# Mutations in a Minibinder Against a Verrucomicrobiae Glycosyltransferase

The target was a glycosyltransferase family 1 protein from Verrucomicrobiae.

Target sequence: MTSGNQVTLAVLNPNGRDPFVDYSDGPGEHCPGVHPPVNFHAYAAATNGAFYDSVEAVLADRERFDAVLVLIRRRCWITLKAVQKLKAEGLTVLVAWKECGPFQISEQLETTKALQAYAEILVLADGILSPTKVTPPRWGWIPSEEFWRKVRFVPTPYPLEFKAWDFSVPIEKREGILVGTREFFKPTRNHLRTLARSATLAAQLKLPVTVINGDKTRGRKMLHNLEASFPEGSLRIIEGRRPYDEFLRLVSSHRLVFQLDRSAVPGQIAGDALLGRTLCAGGNSSIEEEAFPDFCDGRTKDLEAVYEKVARVLTDEDEYKKAVTESQELGRERVSFGAVAGQLARFLVDLKAV

Starting binder sequence: MMTQEEFSEKLANSQLEKLKKILKYKDNWEIMRGILKLMKDIEIIESLYPDSIKEVKDKLISFLKSDEYNSFDLSDKKKKNIKEYMIEFLRY

Here is the predicted structure of the unmutated complex.
Amino acid sequence: MTSGNQVTLAVLNPNGRDPFVDYSDGPGEHCPGVHPPVNFHAYAAATNGAFYDSVEAVLADRERFDAVLVLIRRRCWITLKAVQKLKAEGLTVLVAWKECGPFQISEQLETTKALQAYAEILVLADGILSPTKVTPPRWGWIPSEEFWRKVRFVPTPYPLEFKAWDFSVPIEKREGILVGTREFFKPTRNHLRTLARSATLAAQLKLPVTVINGDKTRGRKMLHNLEASFPEGSLRIIEGRRPYDEFLRLVSSHRLVFQLDRSAVPGQIAGDALLGRTLCAGGNSSIEEEAFPDFCDGRTKDLEAVYEKVARVLTDEDEYKKAVTESQELGRERVSFGAVAGQLARFLVDLKAV
Amino acid sequence: MMTQEEFSEKLANSQLEKLKKILKYKDNWEIMRGILKLMKDIEIIESLYPDSIKEVKDKLISFLKSDEYNSFDLSDKKKKNIKEYMIEFLRY
């Protein structure tokens, strides 16, 4: 007898080549040339499914899957053709934007050709998965009741159940703040304001701040100019990308990840904080709202209240331990592989209840 | 020189004027692209001007509920669908 509520997803990225990873063994020692395995792969992995780069490959394995999640990208007509082929074969088709923040979607829909293809995708798809709580744009071509039946917020799943993904360190070995943004030149990152606020916290609380430079020479010059705004010796600058497992260990070595990216994004940095068993604060990502609700502005909270909560957990050990425990419980309940698989199963049931 | 309140009002008025201009486009695809670009601008304002964003959003919502909005030369179906989408986004 099966559990009755398990679903298995194929995930199709028409332009993707990302390998499938066995999550039970951790992120691997080395992931050259691929995205971190907790992005789009995670919906497949959480449902014991698979990740594909062609319609033909999905169809060859069609008996494995209850549905296919097709990723929408800038060239929406490629996704449209994939959706048309899968629907013609009788498969249940879900869609989601690969770059799914409203800012990113607007950048991808700059041409009439892309917008027309996207409108057709919305009509043809059986369901619309959103990793963010802001629904994707819709046309007035779908009746409101139909659109709301088709769309569902389902957060990016994180492999919190696996021991190999527990990157925690003893609380007494965690020090300071990691800045959760890396780029000055992406407008929604709000990197400069994050650094300015971090400098204030460093001065008030006498703690170190770590930042990764994602902008090469230009970013390095800007960070060095900002060092004067920090207490002497308190700003640690790390150059360039880290292997994902090294990055997770860096996250776990800090008491809190701080960022003021207020855009409606999935929230990978907050998920990374969950894997590091540490805190994430300041932003508006969906995982911050789900797992760190007292530390995210949620677009409805007072930022000063968030700053006060941050200062409190950084100065009171009992408050820090309580906050970590609460965020881990919420993360397990809402964004773990098991929790998201359950949400996907419910979504498919609701899509078929007509 | 400018108070926070004056800056917020000017910012909100500028976004409202963008919306009114978009709604006068003749091509429905241009209107929808314009609305998507406006939502992109709101994301930037959310990030850069958090003390002004409530007034910006409230002004746009108030306009979308107004008789002035209803008087724009668009079908009732299109006006309803634009309003529903935008208010969902603005209230998030």

All structures and mutation effects were predicted by computation, and none was measured experimentally.

## 1. W29F+I44L

In helix 2 of the starting binder, the first template, W29 lay against target T112, L115, Q116 and A119, while I44 contacted target F103. The predicted effect on affinity was strongly detrimental, and the template was retained.

F29 kept target L115 and Q116 and reached W141, but lost T112 and A119. L44 left target F103 for P187. Reduced coverage of either patch could have been responsible, as neither mutation was tested alone.

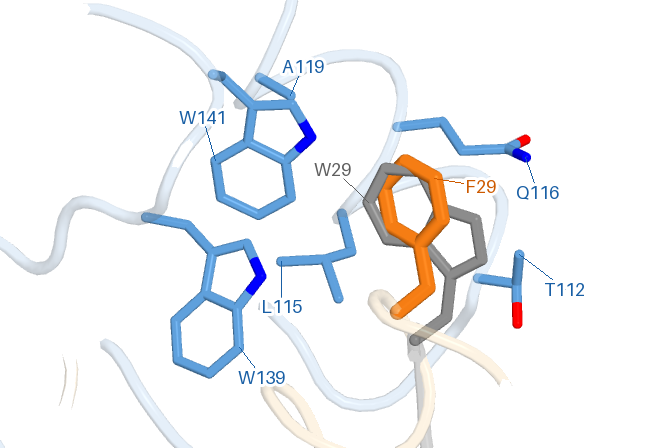
W29F beside target T112, L115, Q116, A119 and W141, with the old side chain in gray, the new one in orange and target residues in blue. Each close-up shows one of several predicted models, with close polar atoms joined by dashes; only those that persist from model to model count as bonds in the text.

## 2. L36S+E46A

In helix 2, L36 rested on target S106, L109 and P137, and its backbone hydrogen-bonded to S106. E46 formed a salt bridge with target R262 and lay against R299. Predicted binding fell sharply, and both mutations were discarded.

The mutant could not be placed reliably on the target, so its contacts were unknown. Removing a hydrophobic anchor and a charge pair together may have left too little to hold it.

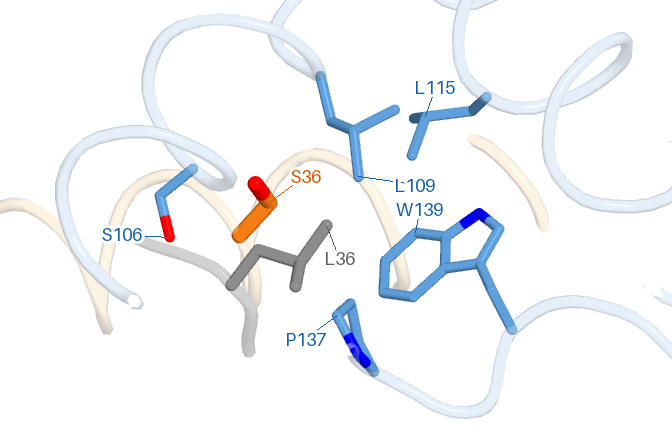
L36S with target S106, L109, L115, P137 and W139.

## 3. L48Q+Y92H

L48 in helix 2 had no consistent target contact, whereas the C-terminal Y92 touched target K133, V134, A264 and R299. Predicted affinity was higher than the template's, and this mutant became the new template.

Q48 only grazed target P187. H92 stayed against target V134 and hydrogen-bonded to the K133 backbone. More polar side chains may have suited these sites, but the gain could not be assigned to either mutation.

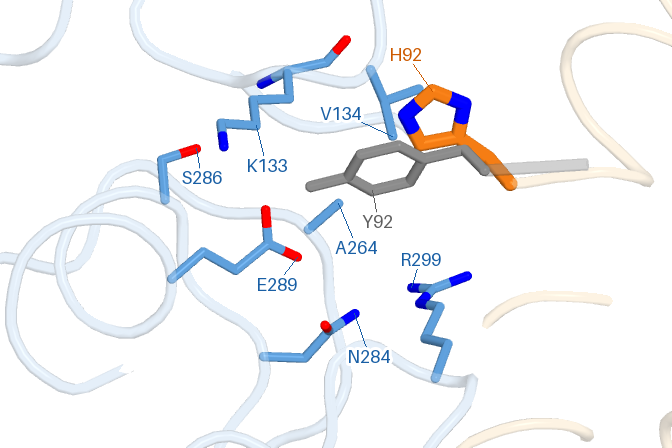
Y92H with target K133, V134, A264 and R299.

## 4. I44P

I44 in the template's helix 2 contacted target F103 and P187. With I44P, the binder was predicted to grip the target far less well, and the mutation was dropped.

P44 touched target F103 and T188, but neighboring E43 lost target F103 and the E46 backbone lost its hydrogen bond to target R262. Proline cannot donate a backbone hydrogen bond and probably distorted the helix that presented these residues.

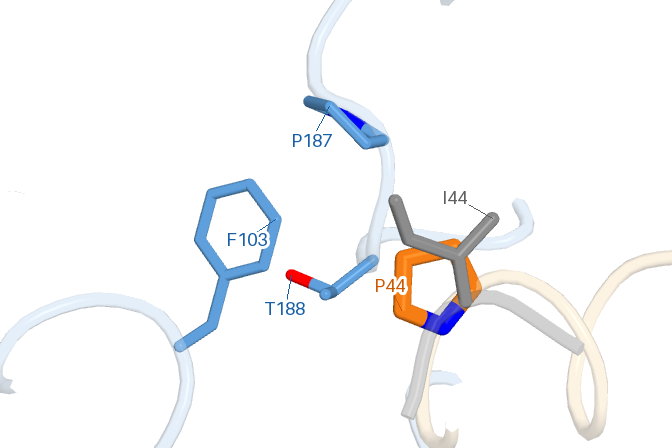
I44P with target F103, P187 and T188.

## 5. E46Y

E46 formed salt bridges with target R262 and R299, lay against R299 and hydrogen-bonded to R262 through its own backbone. The computed effect on affinity was beneficial, and E46Y joined the template.

Y46 kept the backbone bond, packed against both arginines and hydrogen-bonded to the target R299 backbone. Binder S47 gained a bond to the target R262 backbone, and binder K57 no longer sat near the like-charged target R299, although H92 lost its bond to target K133. Aromatic rings pack well against arginine, which may have helped outweigh the lost salt bridges.

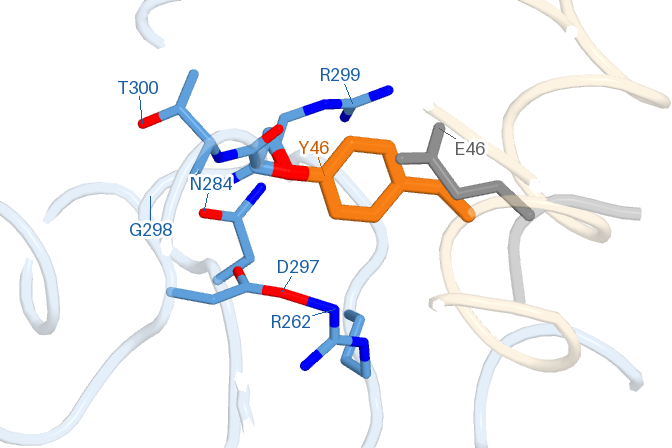
E46Y with target R262, G298 and R299.

## 6. M32V

M32 in helix 2 touched the hydrophobic target residues L115, W139 and W141. Predicted binding stayed about level, so the template kept methionine.

V32 reached the same residues. Binder L36 and Y85 gained contact with target W139, while E84 lost target S144 and H92 lost its packing against target R299. The patch apparently tolerated a shorter nonpolar side chain.

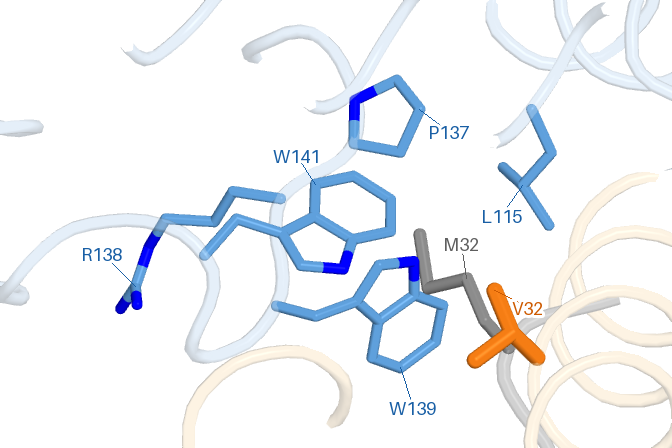
M32V with target L115, W139 and W141.

## 7. I35L

I35 in helix 2 made no lasting contact with the target. The mutant's modelled affinity exceeded the template's, and I35L was carried forward.

L35 packed against target W139, as did binder L36 and N81, and L36 also gained packing against target S106. Leucine branches farther from the backbone than isoleucine, which probably let it reach the tryptophan and fill out a hydrophobic cluster.

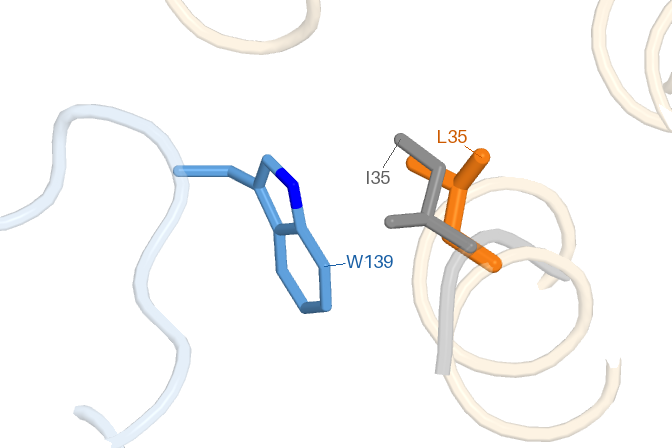
I35L with target W139.

## 8. Y46W

Y46 lay against target R299, and its backbone hydrogen-bonded to target R262. With Y46W, the binder was expected to hold the target about equally well, and tyrosine was retained.

W46 preserved the contact with target R299 but lost the backbone bond. Either aromatic ring seemed adequate beside this arginine, with no evident benefit from extra bulk.

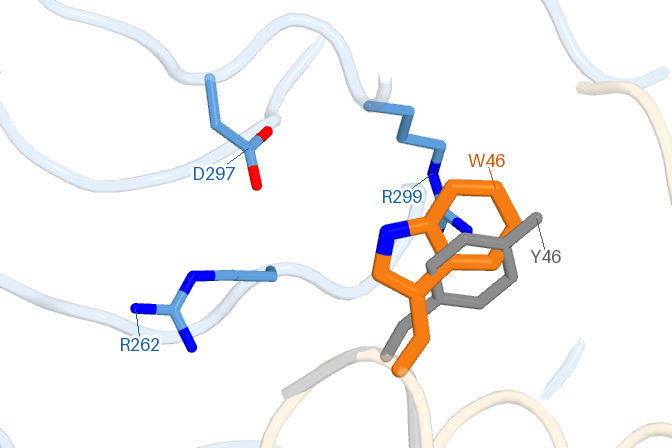
Y46W with target R262, D297 and R299.

## 9. F89M

F89 in helix 5 rested on target P102. The predicted effect on affinity was severely detrimental, and the template was unchanged.

M89 contacted target P102 and V134, and some contacts formed elsewhere. However, binder Y85 lost both its hydrogen bond to the target T135 backbone and its contact with target P136, while N81 lost target W139. The rigid phenyl ring may have seated helix 5 in a way that flexible methionine could not.

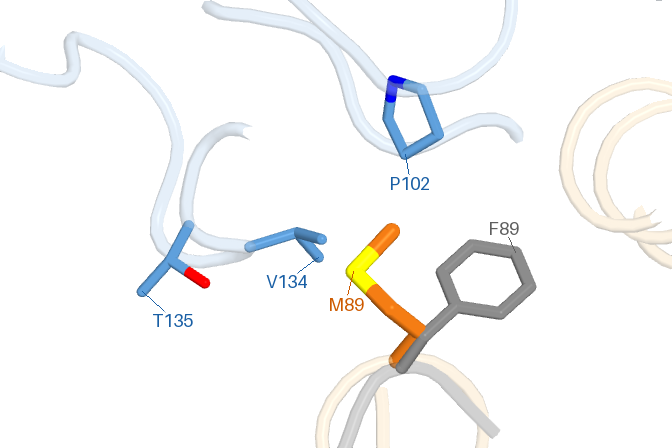
F89M with target P102, V134 and T135.

## 10. P50G

P50 in helix 3 packed against target R262. Predicted binding declined, and proline was kept.

G50 scarcely reached that arginine, and the Y46 backbone lost its bond to it. Farther away, binder N81 lost target W139 and E88 lost a salt bridge with target R138. Glycine removed a packing surface and probably loosened the junction between helices 2 and 3.

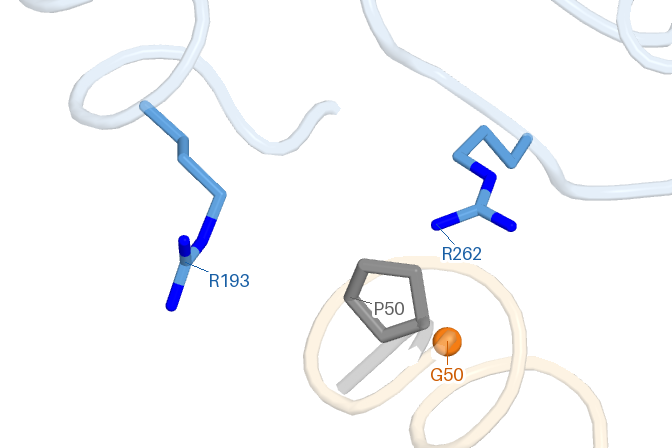
P50G with target R193 and R262.

## 11. H92Y

The terminal H92 contacted target V134 and R299 and hydrogen-bonded to R299. Computed affinity was similar to the template's, and histidine remained.

The restored Y92 touched target K133, V134 and R299, with a hydrogen bond to E289 instead. The site apparently accepted either ring. This suggested that L48Q had contributed to the gain in mutant 3, although the template had since changed.

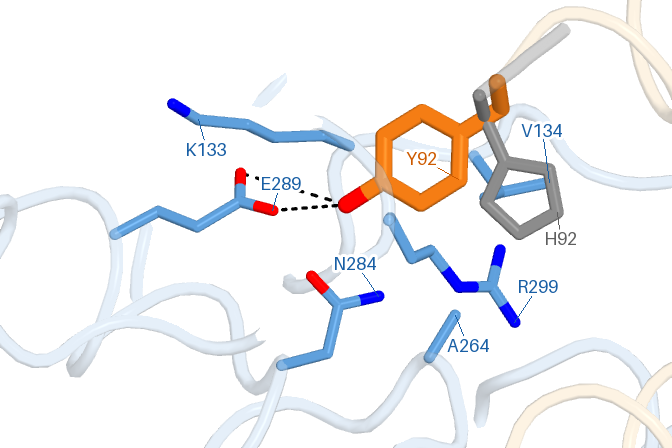
H92Y with target K133, V134, E289 and R299.

## 12. E43F+E84R

E43 in helix 2 contacted target P102, F103 and S263, hydrogen-bonded to the A264 backbone and formed a salt bridge with R299. E84 in helix 5 hydrogen-bonded to target S144. With both mutations, the predicted grip was much weaker, and neither was kept.

F43 touched target P102, V134 and A264 without the polar bonds, and R84 merely brushed target E145 and W148. Binder Y46 and S47 also lost hydrogen bonds to target R262 and T188, respectively. Disruption of the polar network around E43 was a plausible cause, but the charge reversal at position 84 could also have contributed.

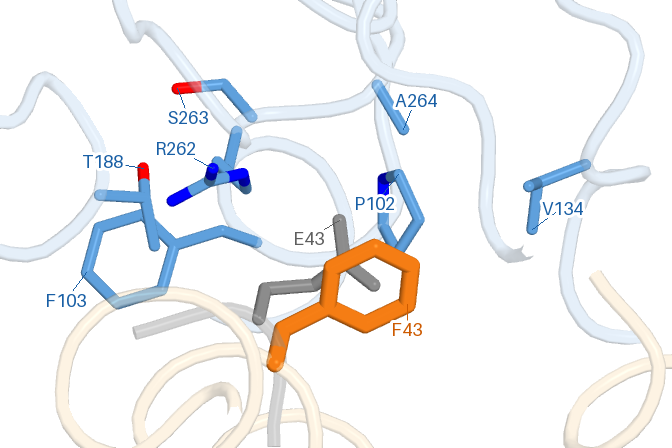
E43F with target P102, F103, V134, S263 and A264.

## 13. N81L

N81 in helix 5 lay against target W139 and G140. The modelled effect on affinity was detrimental, and the mutation was not adopted.

L81 touched only target G140. Binder I82 also lost target W139, L36 lost packing against target S106, and R33 traded its bond to the target E110 backbone for one to T112. Despite its greater hydrophobicity, leucine apparently fitted this loop less well than asparagine.

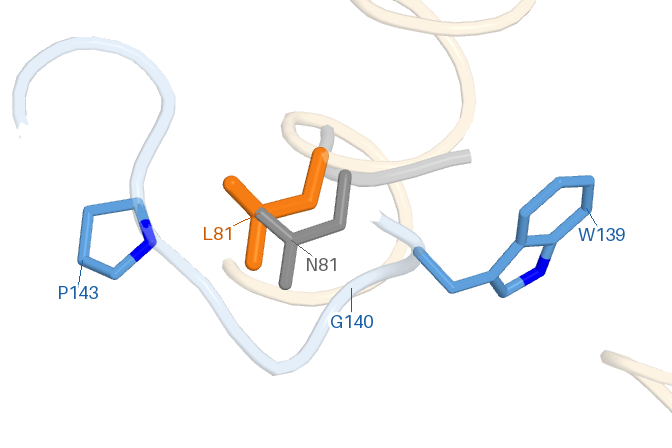
N81L with target W139, G140 and P143.

## Final design and target preferences

The best design, mutant 7, carried I35L+E46Y+L48Q+Y92H. It had a confidently modelled interface and was predicted to bind far better than the starting binder.

Final binder sequence: MMTQEEFSEKLANSQLEKLKKILKYKDNWEIMRGLLKLMKDIEIIYSQYPDSIKEVKDKLISFLKSDEYNSFDLSDKKKKNIKEYMIEFLRH

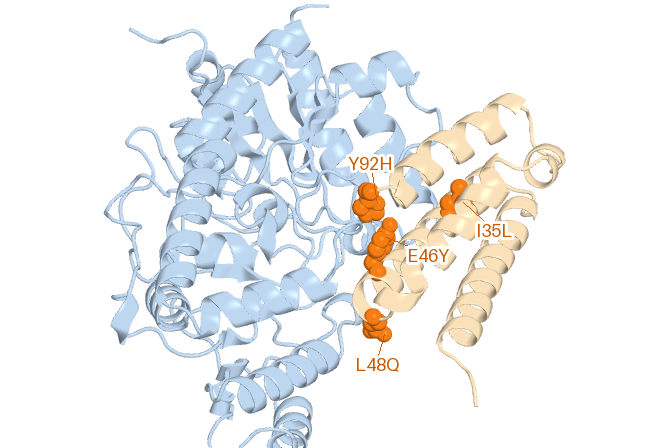
The final complex, with the target in pale blue, the binder in pale orange and side chains differing from the start as orange spheres.

The predictions favored nonpolar coverage of target W139 by binder positions 32, 35 and 36, with leucine preferred to isoleucine at 35 and either methionine or valine accepted at 32. Helix 5 fared better with asparagine at 81 and with phenylalanine at 89 against target P102, while Y85 lay along target T135 to W139.

Near target R262 and R299, the predictions favored an aromatic residue at binder position 46, proline at 50 and either histidine or tyrosine at 92. Binder Q48 hydrogen-bonded to target P187 and R193 in the final model. W29, L36, E43, I44 and E84 appeared worth preserving, although only I44 was mutated alone.

The changes to avoid, according to the predictions, were proline at 44 within helix 2, glycine at 50, leucine at 81 and methionine at 89, along with paired mutations that shrank hydrophobic anchors or removed polar bonds.